# Redesigning an antibody against an AsnC/Lrp ligand binding domain

The target was a transcription regulator AsnC/Lrp ligand binding domain-containing protein from a marine metagenome.

Target sequence: MIGSGTITKFTIEEGGGQPEALVLVSADSSIDTSKVSLKLTKLNGIKKIYEITGQYDICVIIQAPTINEINVCIDDLRKISGVTDTNTVIILKTIS

Starting Fv, numbered sequentially along each chain: VH: EVKLHQSGAELVNPGASVKISCKAPGYTFTNNVIEWVKQRPGHGLEWIGEISPKFGLINYNEKFKDKATFTADTSSNTAYMQLSSLTSDDSAVYYCAKGQFRYWGQGTTVTVSS VL: DIELTQSPSSMYASLGERVTITCKASQDASDEFNWFQQKPGKSPKTLIYHTDNLLDGVPSRFSGSGSGQDYSLIISSLEFEDMGIYYCLQDSITSLTFGGGTKLELK

Modelled complex:
């Protein structure tokens, strides 16, 4: 285990230490989910997109330098016309 | 500064296929959607479709889904559009664009001989 | 698909005149509207995105407005360099659709 500098390095060097959010997205059932997913890829800050089953249709991982930039991305996401509902979770810590 | 470079003009026979390339800077290529647009004289601009190389997603305009095929080669930072079963209606200038149309290629003229 | 009706298809206008180009969508486009200018022999150039946001480097005489189904591009005082063809685009999740274009010529 390397000291605090190493922990900082792992977090910062991977673009890490940057805030992340998980957003669960419901899409209009009359629209192909993959088209909504592609629209989401056009937003700044999108790190990963998962098409999922259950209550929601899409799970998006957002990563940006500040919480404000995450909020801008979420606001833009909600404006996408095929998006009917969202549930946002700020990721506090990643354990691997 | 992002610049898109498209392959050169094509003169092709009816019924043939043509493949147009669009080269973009490396990391920006993998982070953005590439759009494809057709322009015939007197017909304005038509959206053909788009590809997200990073996420492996493709969206075709239904009008073009049996005409156009998108691929991408991330190792060469190049997107491709293949047009098949060419007719005179396919004679046009074809553009690629990225960054939500902020950056455009110079256009590729395709001429289908009569 | 959302159909766009762009008006007028062509027009003549004088220097200094206020010019308005309209685009009507067949259904609510959710403010996902862009405007482009194309000069002869050139690739199109984006002027406005998200209905009313000017791209950097676009003159302030250009503005956009609209909501729902009705969108407009406005040039407050026409200049010689504004000659060309203007296109609207809706960027919805069903598909992207261009308007038919407006050819703007100076008197």
């Amino acid at each position: 285990m390397i000291g605090s500098g190493t922990i900082t390095k792992f977090t910062i060097e991977e673009g890490g230490g940057q805030p992340e959010a998980l957003v669960l997205v419901s899409a209009d059932s009359s629209i192909d989910t993959s088209k909504v997913s592609l629209k989401l890829t056009k937003l700044n800050g999108i790190k990963k997109i998962y098409e999922i089953t259950g209550q929601y249709d899409i799970c998006v991982i957002i990563q940006a330098p500040t919480i404000n930039e995450i909020n801008v991305c979420i606001d833009d996401l909600r404006k996408i016309s095929g998006v009917t509902d969202t549930n946002t979770v700020i990721i506090l810590k990643t354990i691997s | 500064e992002v610049k898109l470079h498209q392959s050169g003009a094509e003169l092709v026979n009816p019924g043939a296929s043509v493949k147009i390339s669009c080269k973009a800077p490396g990391y920006t290529f993998t982070n953005n959607v590439i759009e494809w647009v057709k322009q015939r004289p007197g017909h304005g601009l038509e959206w053909i479709g788009e590809i997200s190389p990073k996420f492996g997603l493709i969206n075709y305009n239904e009008k073009f889904k049996d005409k156009a095929t998108f691929t991408a080669d991330t190792s060469s930072n190049t997107a491709y559009m293949q047009l098949s079963s060419l007719t005179s209606d396919d004679s046009a200038v074809y553009y690629c664009a990225k960054g939500q149309f902020r950056y455009w290629g110079q256009g590729t003229t395709v001429t289908v001989s009569s | 698909d959302i159909e766009l009706t762009q008006s007028p298809s062509s027009m003549y206008a004088s220097l200094g005149e206020r010019v308005t180009i309209t685009c009507k969508a067949s259904q609510d486009a959710s403010d996902e509207f862009n405007w482009f200018q194309q000069k002869p022999g050139k690739s199109p150039k984006t002027l406005i995105y998200h209905t009313d946001n000017l791209l950097d480097g676009v003159p302030s005489r250009f503005s956009g407005s609209g909501s729902g189904q009705d969108y407009s591009l406005i040039i407050s005082s026409l200049e010689f360099e504004d000659m060309g063809i203007y296109y609207c685009l809706q960027d919805s999740i069903t598909s992207l659709t261009f308007g038919g274009g407006t050819k703007l010529e100076l008197k």

All structures and outcomes here are a model's predictions, plausible but never measured.

## Round 1: VL S30->N

With VL S30->N in CDR-L1, the modelled interface improved. Serine had only grazed target K79 and S81. Asparagine hydrogen-bonded to the K79 backbone and packed against S81, probably thanks to its longer reach. This design became the reference, the one to beat.

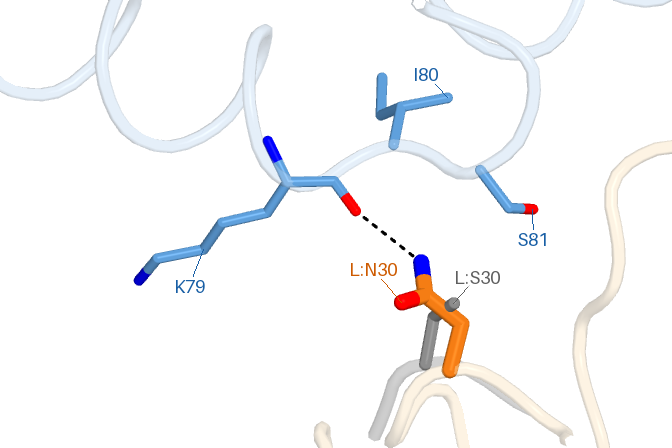
VL S30->N beside target K79, I80 and S81, with the old side chain gray, the new one orange and the target blue. In every panel, a dashed line is a polar contact in that particular model; the description keeps to bonds found in a majority of the models.

## Round 2: VH E35->Y

VH E35->Y in CDR-H1 ranked lower and was dropped. Glutamate had formed a salt bridge with K42 on the target's helix, whereas tyrosine merely rested against it. Packing was apparently a poor substitute for opposite charge.

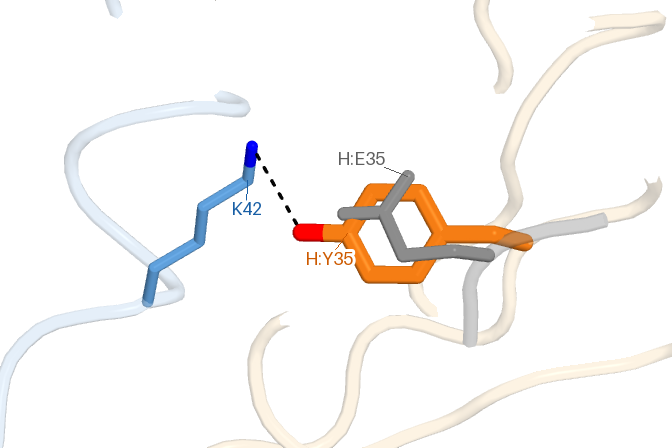
VH E35->Y with target K42.

## Round 3: VH F55->L

VH F55->L in CDR-H2 was predicted to destabilize the complex severely. Phenylalanine had lain against target T41, I46 and K48, between the helix and a strand. With leucine, the model found no convincing placement for the antibody, suggesting that hydrophobicity alone was insufficient. F55 stayed.

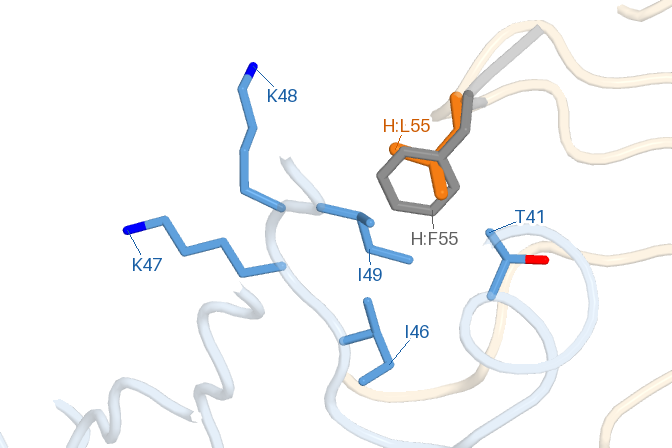
VH F55->L near target T41 and I46 through I49.

## Round 4: VH F55->G

The modelled interface deteriorated with VH F55->G. With the ring gone, the antibody shifted, and glycine made a backbone-to-backbone hydrogen bond with target T84. VL E32 also lost its bond to the target's S81 backbone. The new arrangement seemingly could not compensate, and the reference stood.

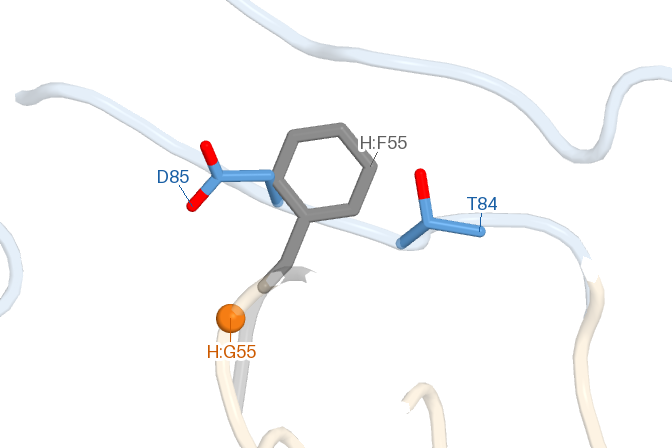
VH F55->G near target T84 and D85, with the old binder superimposed on the new pose.

## Round 5: VH T30->D + VH Q100->S

Together, VH T30->D + VH Q100->S ranked higher and gave a new reference. Neither residue at VH 30, in CDR-H1, touched the target consistently, and both at VH 100, in CDR-H3, only brushed target K42. Aspartate may have suited the lysine-rich surface from a distance, but the contacts did not explain the gain, and neither change was tested alone.

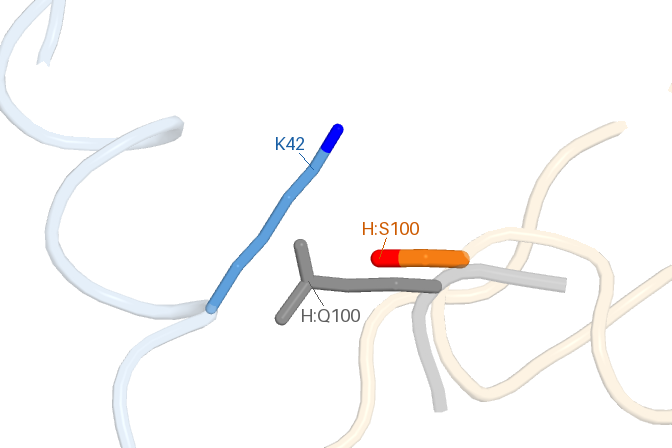
VH Q100->S with target K42.

## Round 6: VH V33->Q

VH V33->Q in CDR-H1 was predicted to impair binding sharply. Valine had packed against target K42. Glutamine kept that contact and added a hydrogen bond to target T41, but VH E50 lost contact with target L38, and VH F55 with target K47 and K48. The longer side chain probably disturbed its neighbours, and valine was retained.

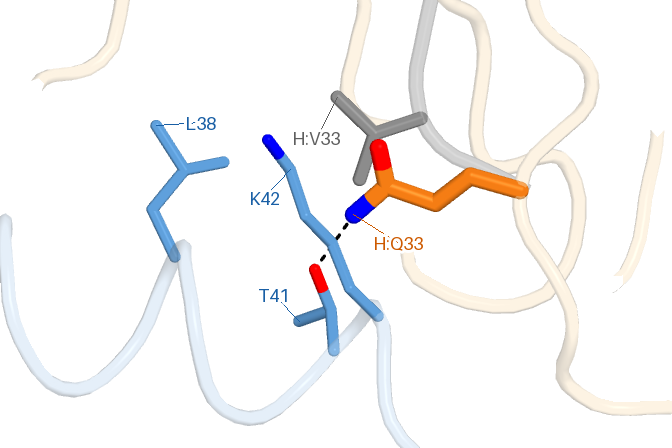
VH V33->Q among target L38, T41 and K42.

## Round 7: VH F55->I

VH F55->I ranked far below the reference and was discarded. Phenylalanine had spanned target T41, I46, K47 and K48, while isoleucine reached only T41. VH K54 gained a hydrogen bond to the target's K47 backbone, but this apparently could not replace the ring's broad coverage.

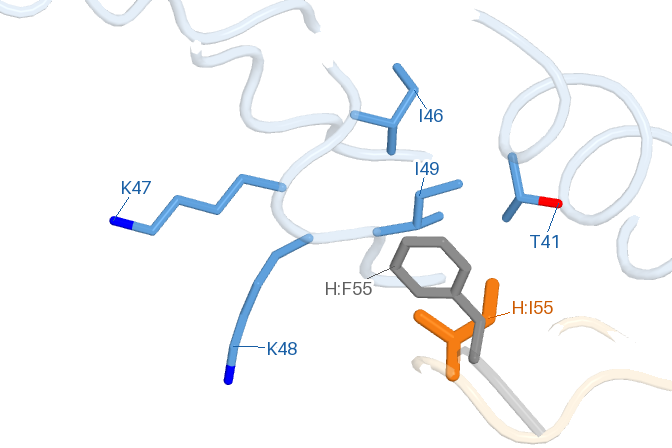
VH F55->I beside target T41 and I46 through I49.

## Round 8: VL E32->D

Shortening a CDR-L1 side chain with VL E32->D made the modelled interface deteriorate. Both acids formed a salt bridge with target K39, but only glutamate also hydrogen-bonded to the target's S81 backbone. Its extra methylene probably let it serve both partners, and it was kept.

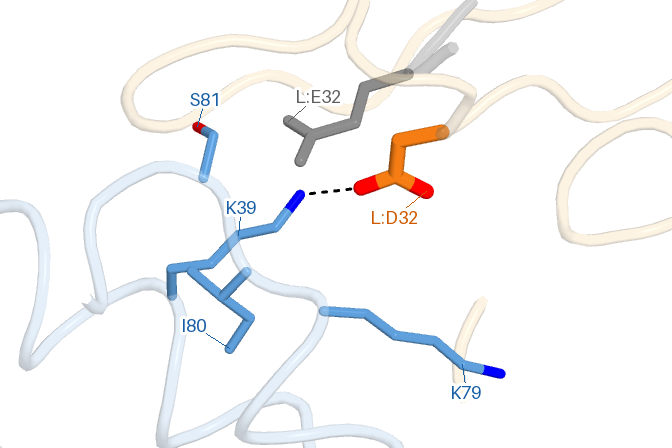
VL E32->D with target K39, K79, I80 and S81.

## Round 9: VL S92->Y

VL S92->Y in CDR-L3 was predicted to stabilize the complex and was carried forward. Serine had hardly met target K39. Tyrosine bonded to it through its own backbone and packed against target S81, while VL I93 gained a backbone hydrogen bond to K39 and VL T94 packed against it. This closer fit apparently outweighed the losses, including the salt bridge from VL E32 to K39.

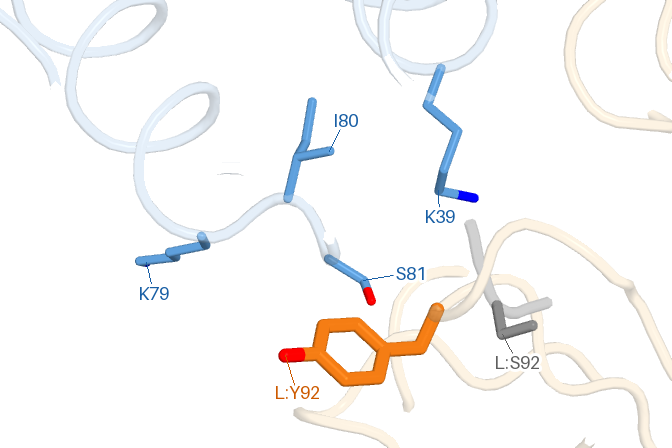
VL S92->Y with target K39, K79, I80 and S81.

## Round 10: VH F55->L

Tried on the updated reference, VH F55->L again ranked far lower. Phenylalanine had contacted target T41, K48 and I49, and leucine once more left no reliable pose. The intervening gains had not made the ring dispensable, so it remained.

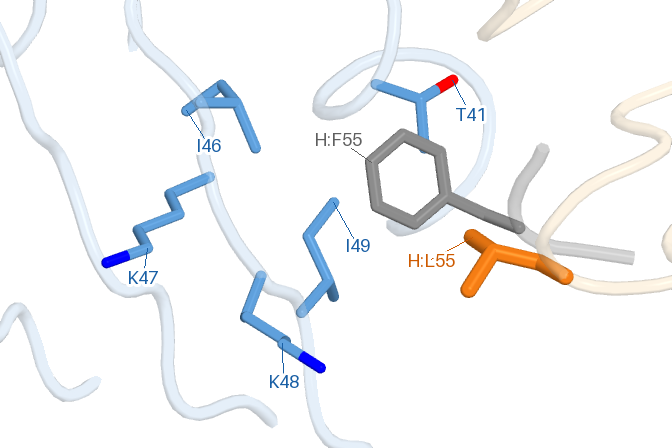
VH F55->L against target T41 and I46 through I49.

## Round 11: VH V33->L

A large drop in predicted binding followed VH V33->L. Valine had nestled against target L38 and K42, but with leucine the model could not settle on a complex. Since the larger glutamine had also fared badly, space here was probably tight. The change was dropped.

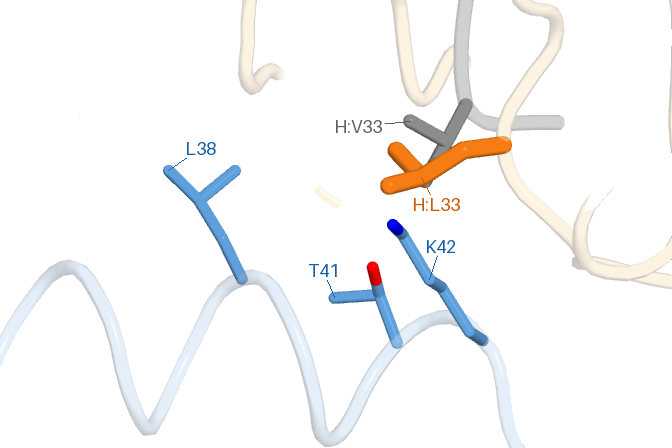
VH V33->L near target L38, T41 and K42.

## Round 12: VL I93->D

VL I93->D in CDR-L3 improved the modelled interface and entered the reference. Both residues hydrogen-bonded to target K39 through their backbone, so direct contacts did not explain the difference. An acid may simply have suited the nearby lysines better, although no new salt bridge appeared.

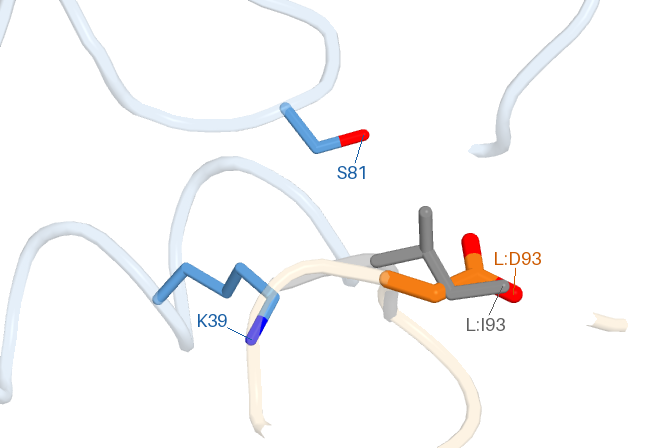
VL I93->D with target K39 and S81.

## Round 13: VH I58->P

The modelled interface deteriorated badly under VH I58->P in CDR-H2. Isoleucine had only skimmed target L38, and proline made no lasting contact. However, VH V33 and E50 both came away from L38, and VH S52 lost its hydrogen bond to target T41. Proline's constrained backbone may have distorted the loop, and isoleucine stayed.

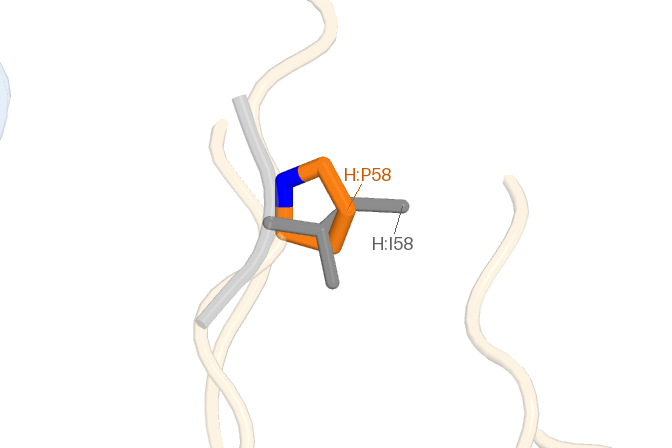
VH I58->P, with the old binder superimposed on the new pose and no target residue close enough to show.

## Round 14: VH L57->F

VH L57->F in CDR-H2 was predicted to destabilize the complex greatly and was set aside. Leucine had packed against target S37 and L38, whereas phenylalanine met L38 and T41 in a shifted pose. New polar contacts formed elsewhere, but VH V33 and E50 lost L38, and VH S52 lost T41. The bulkier ring probably pushed the antibody out of register with the helix.

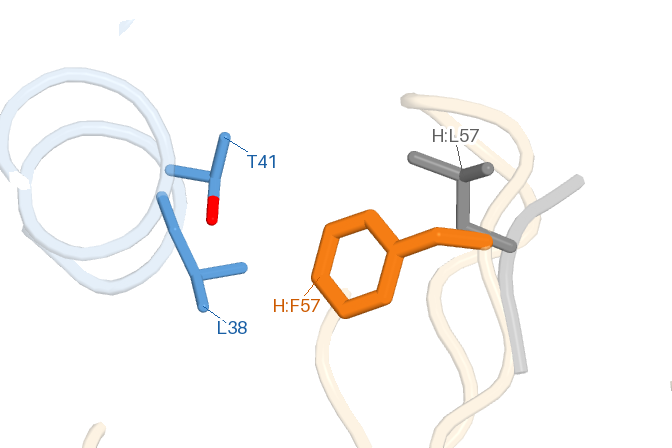
VH L57->F near target L38 and T41, with the old binder superimposed on the new pose.

## Round 15: VH F55->M

VH F55->M ranked lower, leaving the reference in place. Methionine touched target T41 but gave up phenylalanine's contacts with I46, K47 and I49, and the bond from VH S52 to T41 disappeared. A flexible chain seemed unable to stand in for a flat ring.

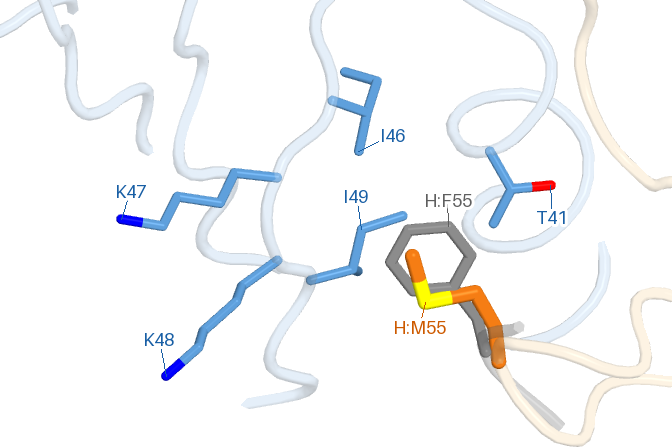
VH F55->M with target T41 and I46 through I49.

## Round 16: VL L96->Y

VL L96->Y in CDR-L3 left predicted binding essentially unchanged. Leucine had sat at the fringe of target K39 and K42, and tyrosine hydrogen-bonded to both. But VL D91 lost its salt bridges to those same lysines, so gains and losses probably cancelled. The change was not adopted.

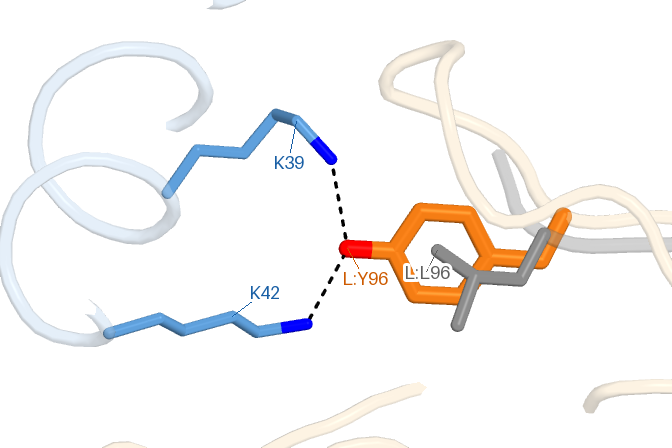
VL L96->Y with target K39 and K42.

## The final design

The best design came from round 12 and carried VH T30->D + VH Q100->S + VL S30->N + VL S92->Y + VL I93->D. It ranked far higher than the start, with a confidently predicted interface.

Final sequence: VH: EVKLHQSGAELVNPGASVKISCKAPGYTFDNNVIEWVKQRPGHGLEWIGEISPKFGLINYNEKFKDKATFTADTSSNTAYMQLSSLTSDDSAVYYCAKGSFRYWGQGTTVTVSS VL: DIELTQSPSSMYASLGERVTITCKASQDANDEFNWFQQKPGKSPKTLIYHTDNLLDGVPSRFSGSGSGQDYSLIISSLEFEDMGIYYCLQDYDTSLTFGGGTKLELK

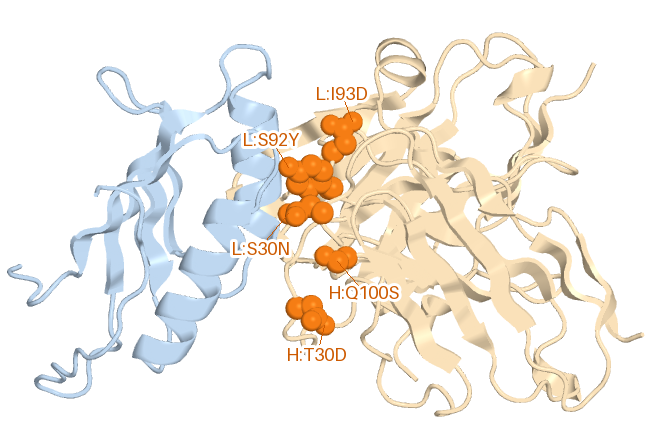
The final complex, with the target pale blue, the binder pale orange and side chains that differ from the start as orange spheres.

## What this target wants from a binder

The predictions favored acids around the target's helical lysines: VH E35 and E50 for K42, and VL D91 for both K39 and K42. CDR-L3 also held K39 through its backbone, and did better with tyrosine at VL 92 and aspartate at VL 93. Near the target's K79 to S81 stretch, asparagine beat serine at VL 30, and glutamate beat aspartate at VL 32.

Hydrophobic positions favored particular shapes: compact valine at VH 33 against target L38 and K42, leucine at VH 57 against S37 and L38, and phenylalanine at VH 55 reaching from T41 to the strand. Every replacement tried for that ring ranked lower.

The predictions argued against extra bulk at VH 33 or 57, proline at VH 58, and trading the charge at VH 35 for packing. New hydrogen bonds offered no assurance of a gain when they displaced existing contacts.